Designing a minibinder against a phage head-tail joining protein

Which protein is the target, and where does the binder sit? The target is a phage head-tail joining protein from an unclassified Syntrophorhabdus, possibly just one domain of it. Proteins of this family help connect a phage's capsid to its tail. The binder is an 81-residue helical minibinder.

Target sequence: MTIGAMNKRITIQHSTRIADGLGGWTISWADTGTVWAAIWPVSASEQVKAMGQTMTITHRIRIRHRGNIRASHRIKYGNRYFNIVAITNPNEANEYLDILAKEAA

Starting binder sequence: MSEKLKKLIERFSGLGRLMKFLKKNLKKEKHIETVEDYIDAFNSIVAQAKSGKISADKFYTYLSEMEKEFGKEAKEILKEE

Co-folded model of the target and the binder:
């Protein structure tokens, strides 16, 4: 029911494979769109255990519910990048999405 | 609620009305979704300020940034409609 403060403008990016001209591929990131989001650091008690021991999360990112975001996307906020670990739709209510993410670098 | 916050909420009430007005006049679904995103974020920030979860100074900062971004995106939306 309660939506957190959507006070941060983030960019959702998708990956594409671009031919390198040598028979191989490079990965390129392109913008999918921008949205307002709330971002929180994650406490130790909120770590996602079901993803295995090598998967950690550093932040929870909440956005308005939408259908065009996948775990293969990444999130850009200023010069900060976040890899998506999981996306949940709390209570299946289609009100917002919680994105469990790991900050890169 | 402080008098400073009351004045700031009134200062930005026009932004909220403008967002709703623009939304009602858009045809493309992607543009409507963009403006709905702004409306939801605006309402969230107002609610948090009224509940005391963010300060009047942060409220001003967040909505000033939003107003600036909305102005840019609204211009692009109207060109593409």
């Amino acid at each position: 029911m309660t939506i957190g403060a959507m006070n941060k403008r983030i960019t959702i990016q998708h990956s594409t494979r671009i031919a390198d001209g040598l028979g191989g591929w490079t990965i390129s990131w392109a913008d999918t769109g921008t949205v307002w989001a709330a971002i929180w650091p994650v406490s130790a008690s909120e770590q996602v255990k079901a993803m295995g021991q090598t998967m950690t999360i550093t932040h929870r990112i909440r956005i308005r519910h939408r259908g065009n975001i996948r775990a293969s996307h990444r999130i850009k906020y200023g010069n900060r990048y976040f890899n998506i670990v999981a996306i949940t739709n709390p209570n299946e209510a289609n009100e917002y999405l919680d994105i469990l993410a790991k900050e890169a670098a | 609620m402080s008098e400073k916050l009351k004045k700031l909420i009134e200062r930005f009430s026009g932004l909220g009305r403008l967002m709703k007005f623009l939304k009602k006049n858009l045809k493309k679904e992607k543009h409507i979704e963009t403006v709905e995103d702004y409306i939801d974020a605006f309402n969230s920030i107002v609610a948090q300020a009224k509940s005391g979860k963010i300060s009047a100074d942060k409220f001003y900062t967040y909505l000033s940034e939003m107003e600036k971004e909305f102005g840019k995106e609204a211009k692009e939306i109207l060109k593409e409609e």

The site combines two kinds of surface. One is a strand region where the target's Arg9 and Arg64 bring positive charge close to Val35 and the broad aromatic ring of Trp36. The other is the target's N-terminal stretch, including Ala5 and Asn7. The binder lays its second and third helices here. At the start, its Glu36, Asp37 and Asp40 pair with the target's arginines from helix 2, and Glu73 pairs with Arg9 from helix 3. The binder's Tyr38, Ala41, Met66 and Glu69 lie against Trp36.

All structures and binding outcomes here are computed, not measured. Each design below is compared with the incumbent, the best design so far, and replaces it only if it is predicted to bind better.

1. What happens when threonine 34 to isoleucine, on the binder's helix 2, is combined with glutamate 65 to histidine, on helix 3? Neither old residue has a steady contact with the target. The pair is expected to enhance affinity greatly, so both substitutions are carried forward. His65 now lies against the target's Trp36, while Ile34 still touches nothing steadily. Elsewhere, the binder's Tyr38 gains a hydrogen bond to Arg9 and its Ser44 reaches Met6. An aromatic ring is a plausible neighbor for Trp36, but the two substitutions are not separated.

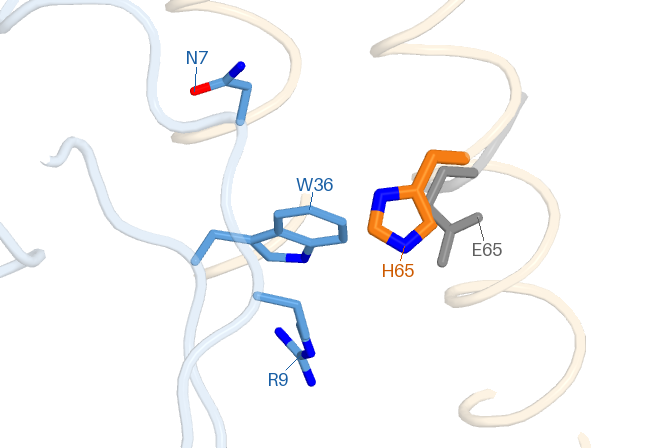
The binder's glutamate 65 to histidine, with the old side chain in gray, the new one in orange and the target's Asn7, Arg9 and Trp36 in blue. In every panel, a dashed line is a polar contact in that particular model; the discussion ignores those that don't recur across predictions.

2. What do glycine 16 to leucine, tyrosine 38 to aspartate and alanine 41 to tyrosine do together? Binder residue 16, on helix 1, has no steady target contact. On helix 2, Tyr38 hydrogen-bonds to the target's Arg9 and lies against Arg9 and Trp36, while Ala41 touches Met6 and Trp36. This design is expected to enhance affinity, and it becomes the incumbent. The binder shifts on the target. Asp38 forms a salt bridge with Arg9 and a hydrogen bond to Trp36; Tyr41 covers Ile3, Gly4, Met6 and Trp36 and hydrogen-bonds to the backbone of Gly4 and Met6. A likely reason is that an acid suits Arg9 while a large, polar-tipped ring fills more of the site than alanine, though credit cannot be divided.

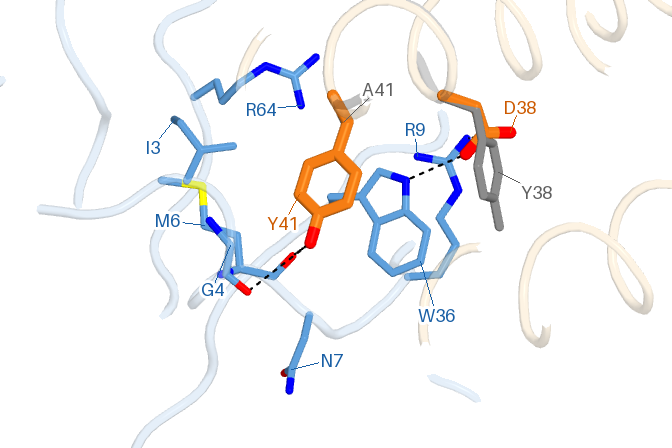
The binder's alanine 41 to tyrosine and tyrosine 38 to aspartate, with the target's Ile3, Gly4, Met6, Asn7, Arg9, Trp36 and Arg64.

3. Can serine 44 to glutamate, leucine 63 to methionine and glycine 71 to leucine change the outcome? Binder residue Ser44, on helix 2, rests on the target's Ile3; Leu63 and Gly71, on helix 3, have no steady contact. Affinity is expected to be enhanced, and all three substitutions stay. Glu44 still rests on Ile3, and the other two positions remain without steady contacts. Some contacts even disappear: Tyr41's hydrogen bond to the backbone of Gly4 and Ile45's packing against Gly4. The contacts therefore do not explain the gain.

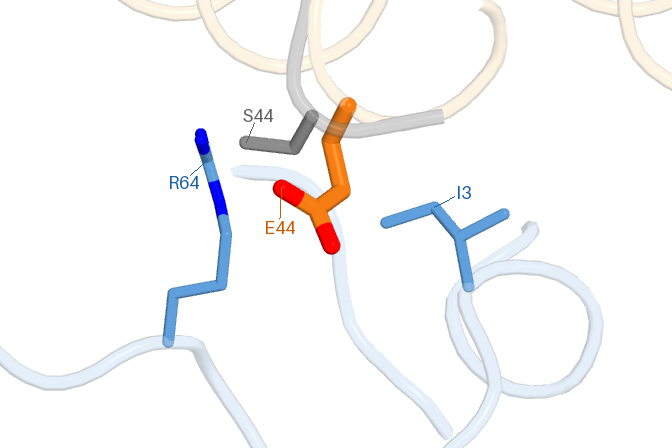
The binder's serine 44 to glutamate, with the target's Ile3 and Arg64.

4. How does the interface respond to tyrosine 41 to serine with glutamate 44 to phenylalanine? In the incumbent, the binder's Tyr41 covers the target's Ile3, Met6 and Trp36 and hydrogen-bonds to the backbone of Met6, while Glu44 rests on Ile3. The design is expected to reduce affinity severely, and the incumbent stands. Ser41 keeps Trp36 and gains a hydrogen bond to Arg64; Phe44 reaches Ile3, Arg64 and Tyr96. Nearby, the binder's Gln48 loses its contact with Thr2 and its hydrogen bond to the backbone of Ile3. Serine is probably too small to replace tyrosine's coverage, but Phe44 may share the blame.

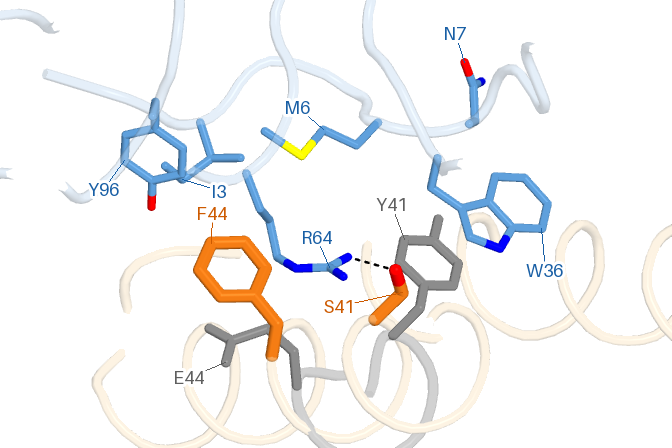
The binder's tyrosine 41 to serine and glutamate 44 to phenylalanine, with the target's Ile3, Met6, Asn7, Trp36, Arg64 and Tyr96.

5. Is the charge at position 73 needed, or will glutamate 73 to leucine serve? The binder's Glu73, on helix 3, forms a salt bridge with the target's Arg9. With this single substitution, a severe reduction in affinity is expected, and glutamate stays. Leu73 still lies against Arg9 but cannot pair with its charge. The binder's Asp37 also loses its salt bridge with Arg9 and its hydrogen bond to the backbone of Trp36, and the backbone of Ile34 lets go of Arg9. The likely reason is the missing negative charge.

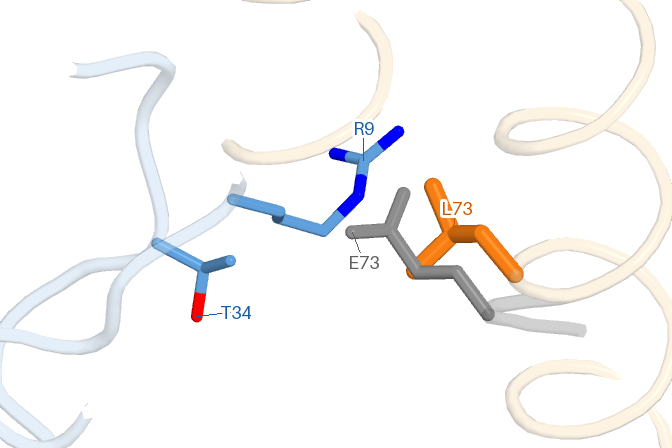
The binder's glutamate 73 to leucine, with the target's Arg9 and Thr34.

6. What follows from glutamine 48 to arginine together with glutamate 73 to isoleucine? On helix 2, the binder's Gln48 hydrogen-bonds to the backbone of the target's Met1 and Ile3 and touches Thr2 and Ile3; Glu73 holds Arg9 by a salt bridge. The expected effect is to reduce affinity by a wide margin, so neither substitution is kept. The model is too uncertain to give reliable new contacts. Isoleucine, like leucine, brings no charge for Arg9, which probably accounts for part of the loss; arginine's share is unknown.

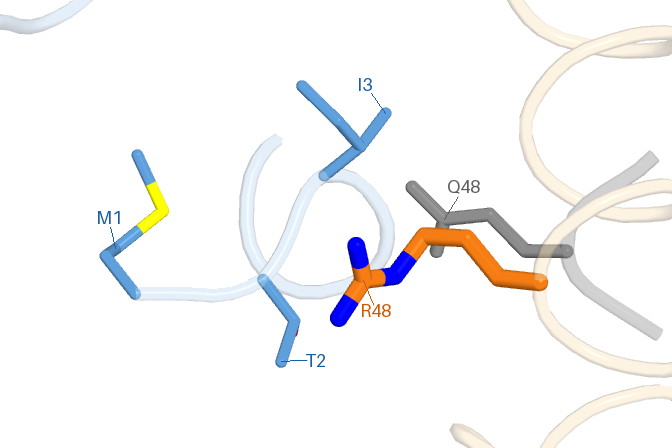
The binder's glutamine 48 to arginine, with the target's Met1, Thr2 and Ile3.

7. Could tyrosine 41 to alanine be paired with glutamine 48 to lysine? The old residues are the binder's Tyr41, which spans the target's Ile3, Met6 and Trp36 and bonds to Met6's backbone, and Gln48, which bonds to the backbone of Met1 and Ile3. This design is expected to reduce affinity drastically, leaving the incumbent unchanged. No trustworthy placement emerges, so the new contacts cannot be described. Alanine offers neither the ring nor the hydroxyl of tyrosine, a probable cost, but lysine's effect is not isolated.

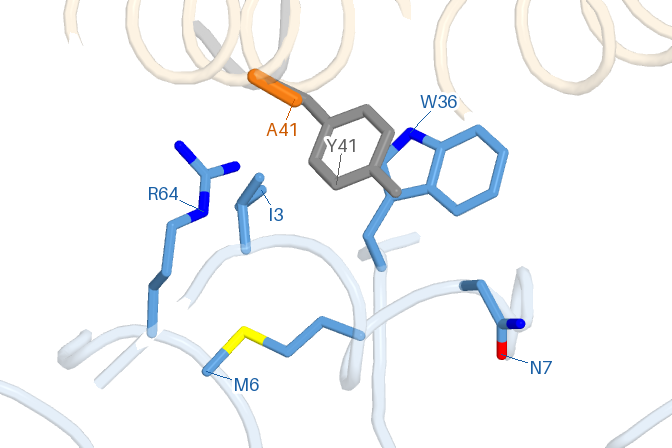
The binder's tyrosine 41 to alanine, with the target's Ile3, Met6, Asn7, Trp36 and Arg64.

8. What if aspartate 40 to glycine, tyrosine 41 to asparagine and lysine 53 to glycine are made at once? The binder's Asp40 only grazes the target's Arg64, and Lys53, in a loop, only grazes Met1. Tyr41 is the major contact, covering Ile3, Met6 and Trp36 and bonding to the backbone of Met6. Affinity is expected to be reduced, and the three are dropped. Asn41 keeps the hydrogen bond to Met6 and the contact with Trp36 but loses Ile3; Gly53 loses its slight touch. The binder's Gln48 gains a bond to the backbone of Gly4, while Ile45 leaves Ile3. Asparagine's smaller size is a likely factor, not a proven one.

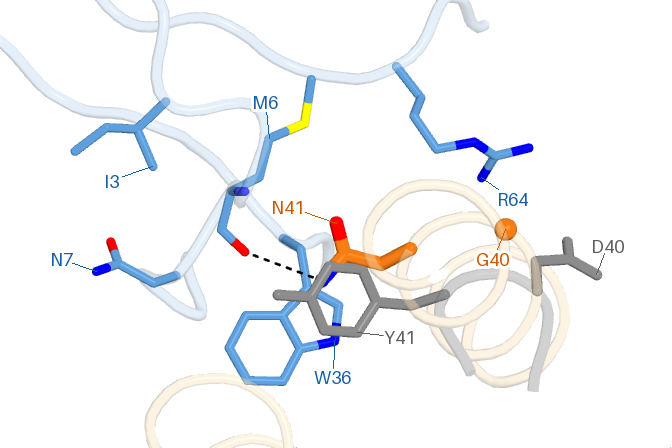
The binder's tyrosine 41 to asparagine and aspartate 40 to glycine, with the target's Ile3, Met6, Asn7, Trp36 and Arg64.

9. Does a near-identical shape suffice when aspartate 37 to asparagine is made alone? The binder's Asp37 forms salt bridges with both the target's Arg9 and Arg64, lies against Val35 and hydrogen-bonds to the backbone of Trp36; its own backbone also bonds to Arg64. The substitution is expected to reduce affinity severely, so aspartate remains. Asn37 keeps Val35 and the Trp36 backbone and still hydrogen-bonds to Arg9, but both salt bridges are gone. The binder's Asp40 picks up a salt bridge with Arg64, evidently without making up the loss. Since the size hardly changes, the lost charge is the likely reason.

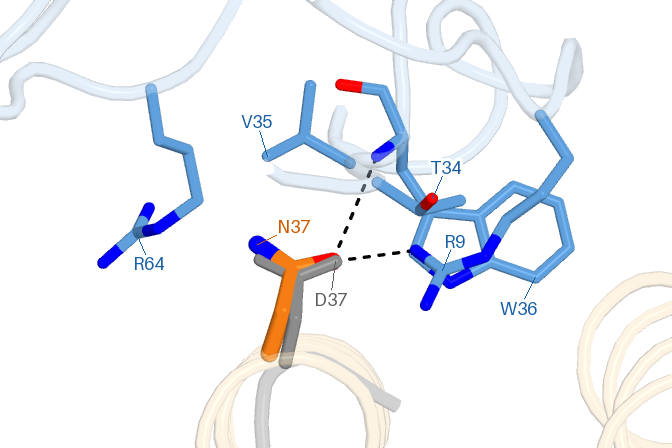
The binder's aspartate 37 to asparagine, with the target's Arg9, Thr34, Val35, Trp36 and Arg64.

10. How do aspartate 40 to asparagine, isoleucine 45 to tryptophan and methionine 66 to leucine fare as a set? The binder's Asp40 grazes the target's Arg64, Ile45 rests on Ile3, and Met66, on helix 3, lies against Trp36. A large drop in affinity is expected, and the set is rejected. The predicted arrangement is not dependable enough to read contacts from. Tryptophan's bulk may be hard to fit beside Ile3, but nothing here separates it from the other two substitutions.

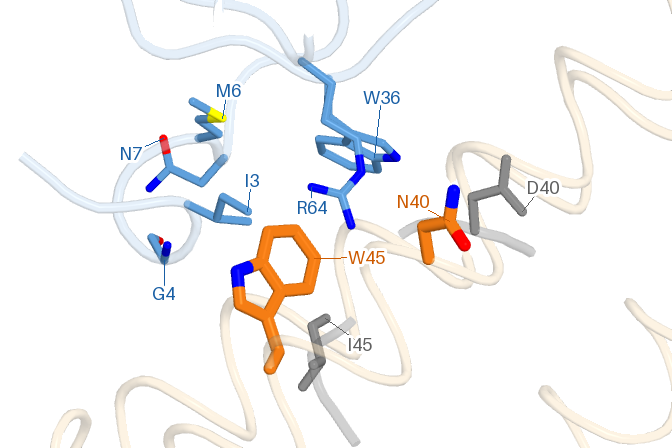
The binder's isoleucine 45 to tryptophan and aspartate 40 to asparagine, with the target's Ile3, Gly4, Met6, Asn7, Trp36 and Arg64.

11. Would glutamine 48 to tyrosine, on its own, suit the target's N-terminal stretch? The binder's Gln48 hydrogen-bonds to the backbone of Met1 and Ile3 and touches Thr2 and Ile3. The design is expected to reduce affinity, and glutamine is retained. Tyr48 still rests on Ile3 and hydrogen-bonds to the target's Tyr96, but both backbone bonds are lost. This happens even though the binder's Tyr41 gains a bond to the backbone of Ile3 and Glu44 a salt bridge with Arg64. Glutamine's compact polar side chain probably suits the exposed backbone better than a bulky ring.

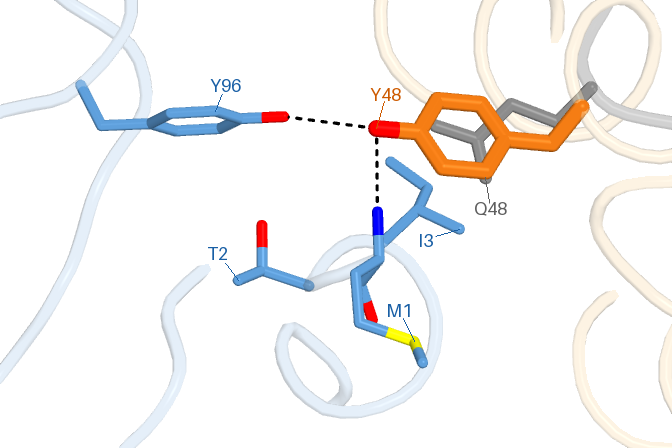
The binder's glutamine 48 to tyrosine, with the target's Met1, Thr2, Ile3 and Tyr96.

12. What is the effect of isoleucine 34 to tryptophan, tyrosine 41 to valine and glutamate 69 to lysine? The binder's Ile34 touches the target's Thr34, and its backbone bonds to Arg9. Tyr41 covers Ile3, Met6 and Trp36 and bonds to Met6's backbone; Glu69, on helix 3, lies against Trp36. This trio is expected to reduce affinity very strongly, and none of it is kept. No new contact can be stated with confidence. Valine lacks tyrosine's ring and hydroxyl, a plausible part of the loss, but the three effects are entangled.

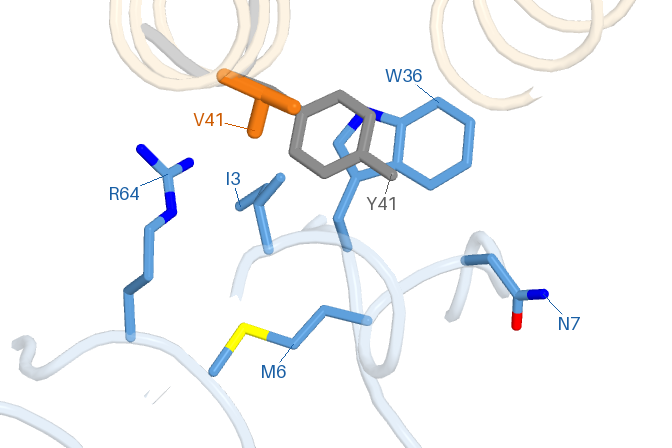
The binder's tyrosine 41 to valine, with the target's Ile3, Met6, Asn7, Trp36 and Arg64.

13. And aspartate 37 to asparagine with glutamate 69 to lysine? The binder's Asp37 bridges the target's Arg9 and Arg64, and Glu69 rests against Trp36. Again the expected result is a greatly reduced affinity, and the incumbent holds its place. The new contacts cannot be resolved. The asparagine alone already carries a severe predicted penalty, most likely from its missing charge, so this design says little about lysine 69.

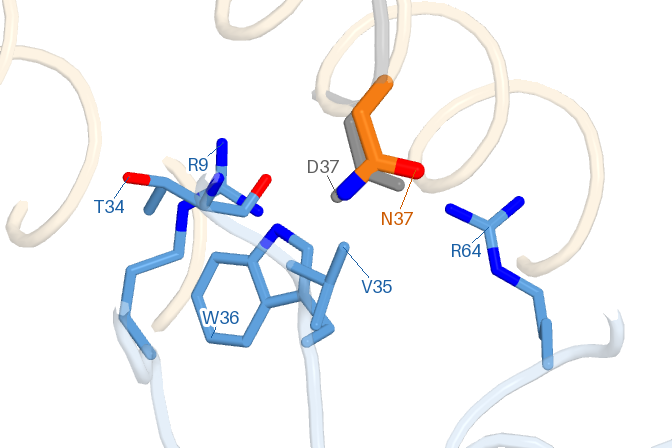
The binder's aspartate 37 to asparagine, with the target's Arg9, Thr34, Val35, Trp36 and Arg64.

14. What becomes of the site with isoleucine 34 to asparagine, aspartate 37 to phenylalanine and lysine 53 to tryptophan? The binder's Ile34 touches the target's Thr34 and bonds to Arg9 through its backbone, Asp37 forms salt bridges with Arg9 and Arg64, and Lys53 grazes Met1. Affinity is expected to fall steeply, and all three are discarded. The model does not settle on a reliable interface. Phenylalanine cannot answer the two arginines' charge, which is a probable cause, while the other two remain unjudged.

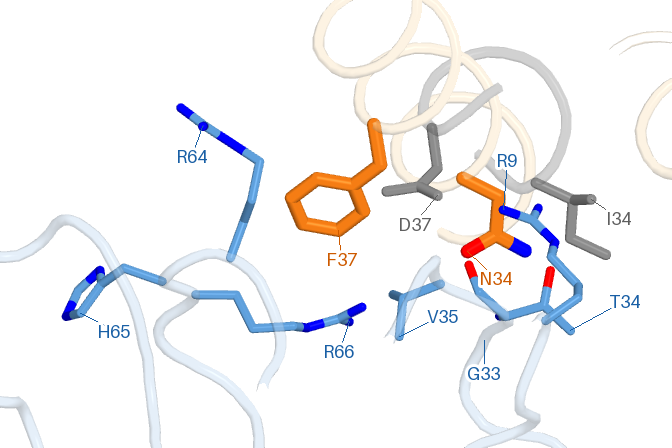
The binder's aspartate 37 to phenylalanine and isoleucine 34 to asparagine, with the target's Arg9, Gly33, Thr34, Val35, Arg64, His65 and Arg66.

15. Can a polar side chain replace a greasy one in isoleucine 45 to asparagine? The binder's Ile45, on helix 2, rests on the target's Ile3. This lone substitution is expected to enhance affinity, and Asn45 joins the incumbent. It still rests on Ile3 and adds a hydrogen bond to the backbone of Gly4. The binder's Tyr41 regains its bond to Gly4's backbone, and Glu44 forms a salt bridge with Arg64; in exchange, Asp37 loses its bond to Trp36's backbone, Tyr41 its packing on Met6 and Gln48 its contact with Thr2. Asparagine's ability to hydrogen-bond, which isoleucine's side chain lacks, is the likely advantage.

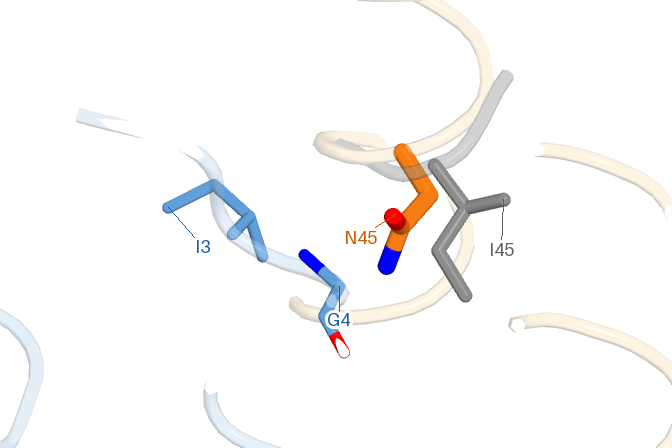
The binder's isoleucine 45 to asparagine, with the target's Ile3 and Gly4.

16. With Asn45 in place, what does tyrosine 41 to alanine do by itself? The binder's Tyr41 now covers the target's Ile3, Gly4 and Trp36 and hydrogen-bonds to the backbone of Gly4 and Met6. The substitution is expected to reduce affinity severely, and tyrosine stays. Ala41 touches only Met6 and Trp36. Asn45 turns to Met6's backbone and Asp37 regains Trp36's, but Asp37's salt bridge with Arg64, Glu44's contact with Ile3 and the bond from Ile34's backbone to Arg9 are lost. The likely reason is alanine's small, nonpolar side chain, which cannot replace tyrosine's contacts.

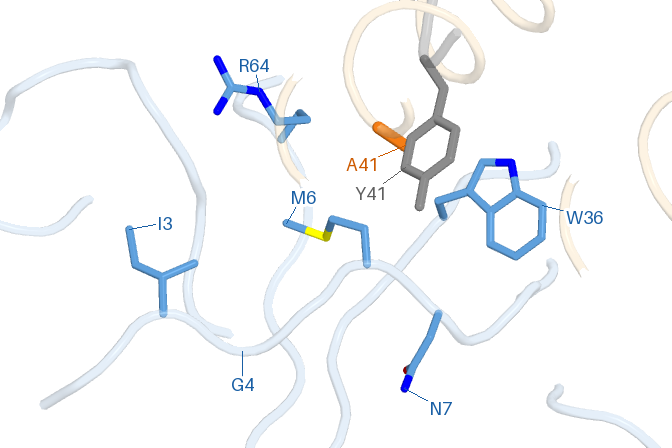
The binder's tyrosine 41 to alanine, with the target's Ile3, Gly4, Met6, Asn7, Trp36 and Arg64.

17. Do aspartate 38 to glutamate and asparagine 45 to alanine keep the interface intact? The binder's Asp38 pairs with the target's Arg9 and hydrogen-bonds to Trp36; Asn45 rests on Ile3 and bonds to Gly4's backbone. The design is expected to reduce affinity, so both old residues are kept. Glu38 preserves the salt bridge and the hydrogen bond and lies against Arg9 and Trp36, but Ala45 only grazes Ile3. The binder's Tyr41 also loses its backbone bonds to Gly4 and Met6. Alanine's inability to hydrogen-bond through its side chain is the likelier problem, though the longer acid is not cleared.

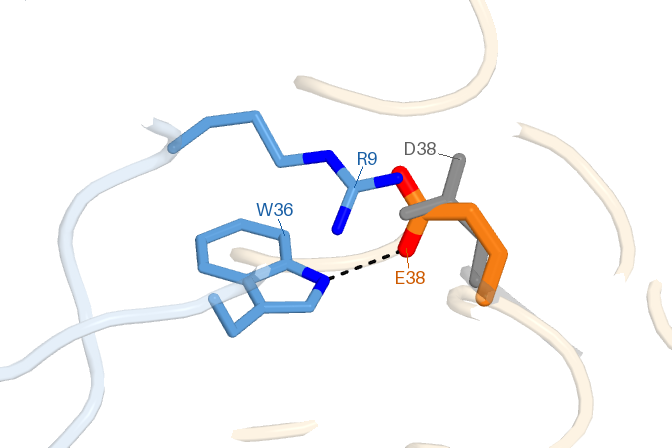
The binder's aspartate 38 to glutamate, with the target's Arg9 and Trp36.

18. How does the incumbent take isoleucine 34 to tyrosine, aspartate 40 to glutamate and histidine 65 to leucine? The binder's Ile34 touches the target's Thr34 and bonds to Arg9 through its backbone, Asp40 grazes Arg64, and His65 rests on Asn7 and hydrogen-bonds to its backbone. Affinity is expected to be reduced, and the incumbent stands. Tyr34 keeps the backbone bond and touches Gly33 and Thr34, and Glu40 gains a salt bridge with Arg64, yet Leu65 barely reaches Asn7. Leucine's nonpolar side chain cannot replace histidine's hydrogen bond, a possible reason among three combined changes.

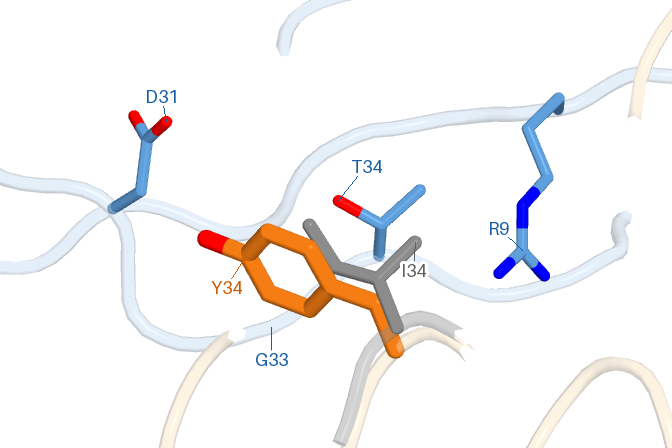
The binder's isoleucine 34 to tyrosine, with the target's Arg9, Asp31, Gly33 and Thr34.

19. What do tyrosine 41 to leucine, tyrosine 62 to asparagine and glutamate 73 to tyrosine produce? The binder's Tyr41 covers the target's Ile3, Gly4 and Trp36 and bonds to the backbone of Gly4 and Met6. On helix 3, Tyr62 touches Thr2, Gly4 and Ala5, and Glu73 pairs with Arg9. The combination is expected to reduce affinity severely, and it is not adopted. No dependable contacts can be given for the new residues. Losing the acid opposite Arg9 is a likely contributor, but the design does not apportion the damage.

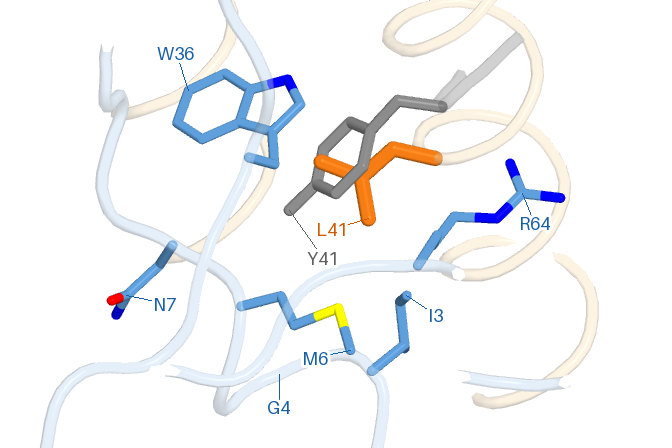
The binder's tyrosine 41 to leucine, with the target's Ile3, Gly4, Met6, Asn7, Trp36 and Arg64.

Which design is the overall best? It is the one that took in asparagine 45, and it is expected to bind far more strongly than the start. It carries Leu16, Ile34, Asp38, Tyr41, Glu44, Asn45, Met63, His65 and Leu71.

Final binder sequence: MSEKLKKLIERFSGLLRLMKFLKKNLKKEKHIEIVEDDIDYFNENVAQAKSGKISADKFYTYMSHMEKEFLKEAKEILKEE

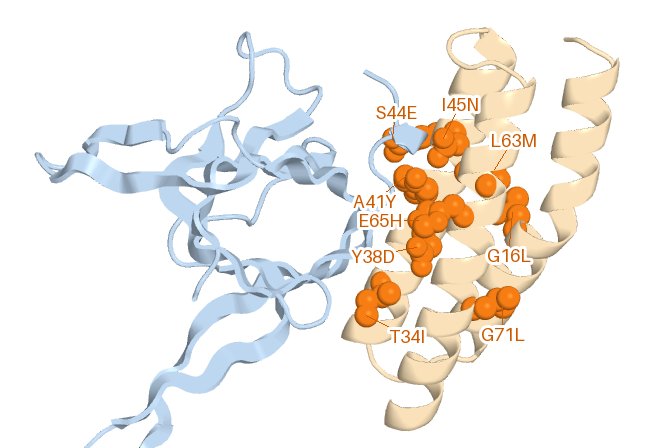
The whole final complex, with the target in pale blue, the binder in pale orange and the side chains that differ from the start shown as orange spheres.

What does this target want from a binder? The predictions favor negative charge facing the target's Arg9 and Arg64. Binder positions 37 and 73 carry this most clearly: asparagine at 37 and leucine at 73 are each predicted to be severely harmful alone. Aspartate at 38 also pairs with Arg9, but its own contribution is not isolated, and glutamate there was tried only alongside another change.

Position 41 favors tyrosine, which combines a broad ring with hydrogen bonds to the backbone of the target's N-terminal stretch. Alanine alone is predicted to be severely harmful, and every design with serine, asparagine, valine or leucine there also falls short, though always with other substitutions present.

Against that same stretch, the predictions favor compact polar side chains: asparagine at 45, which outdoes isoleucine on its own, and glutamine at 48, which outdoes tyrosine on its own. Arginine and lysine at 48 appear only in losing combinations.

Other positions call for more caution. Glutamate at 44 and histidine at 65 belong to the best design, but each arrived with other changes. Tyr62, Met66 and Glu69 make contacts worth preserving, although no substitution there was tested alone. The predictions advise against removing the acids at 37 or 73, shrinking Tyr41, or giving up the side chains that hydrogen-bond to the N-terminal backbone.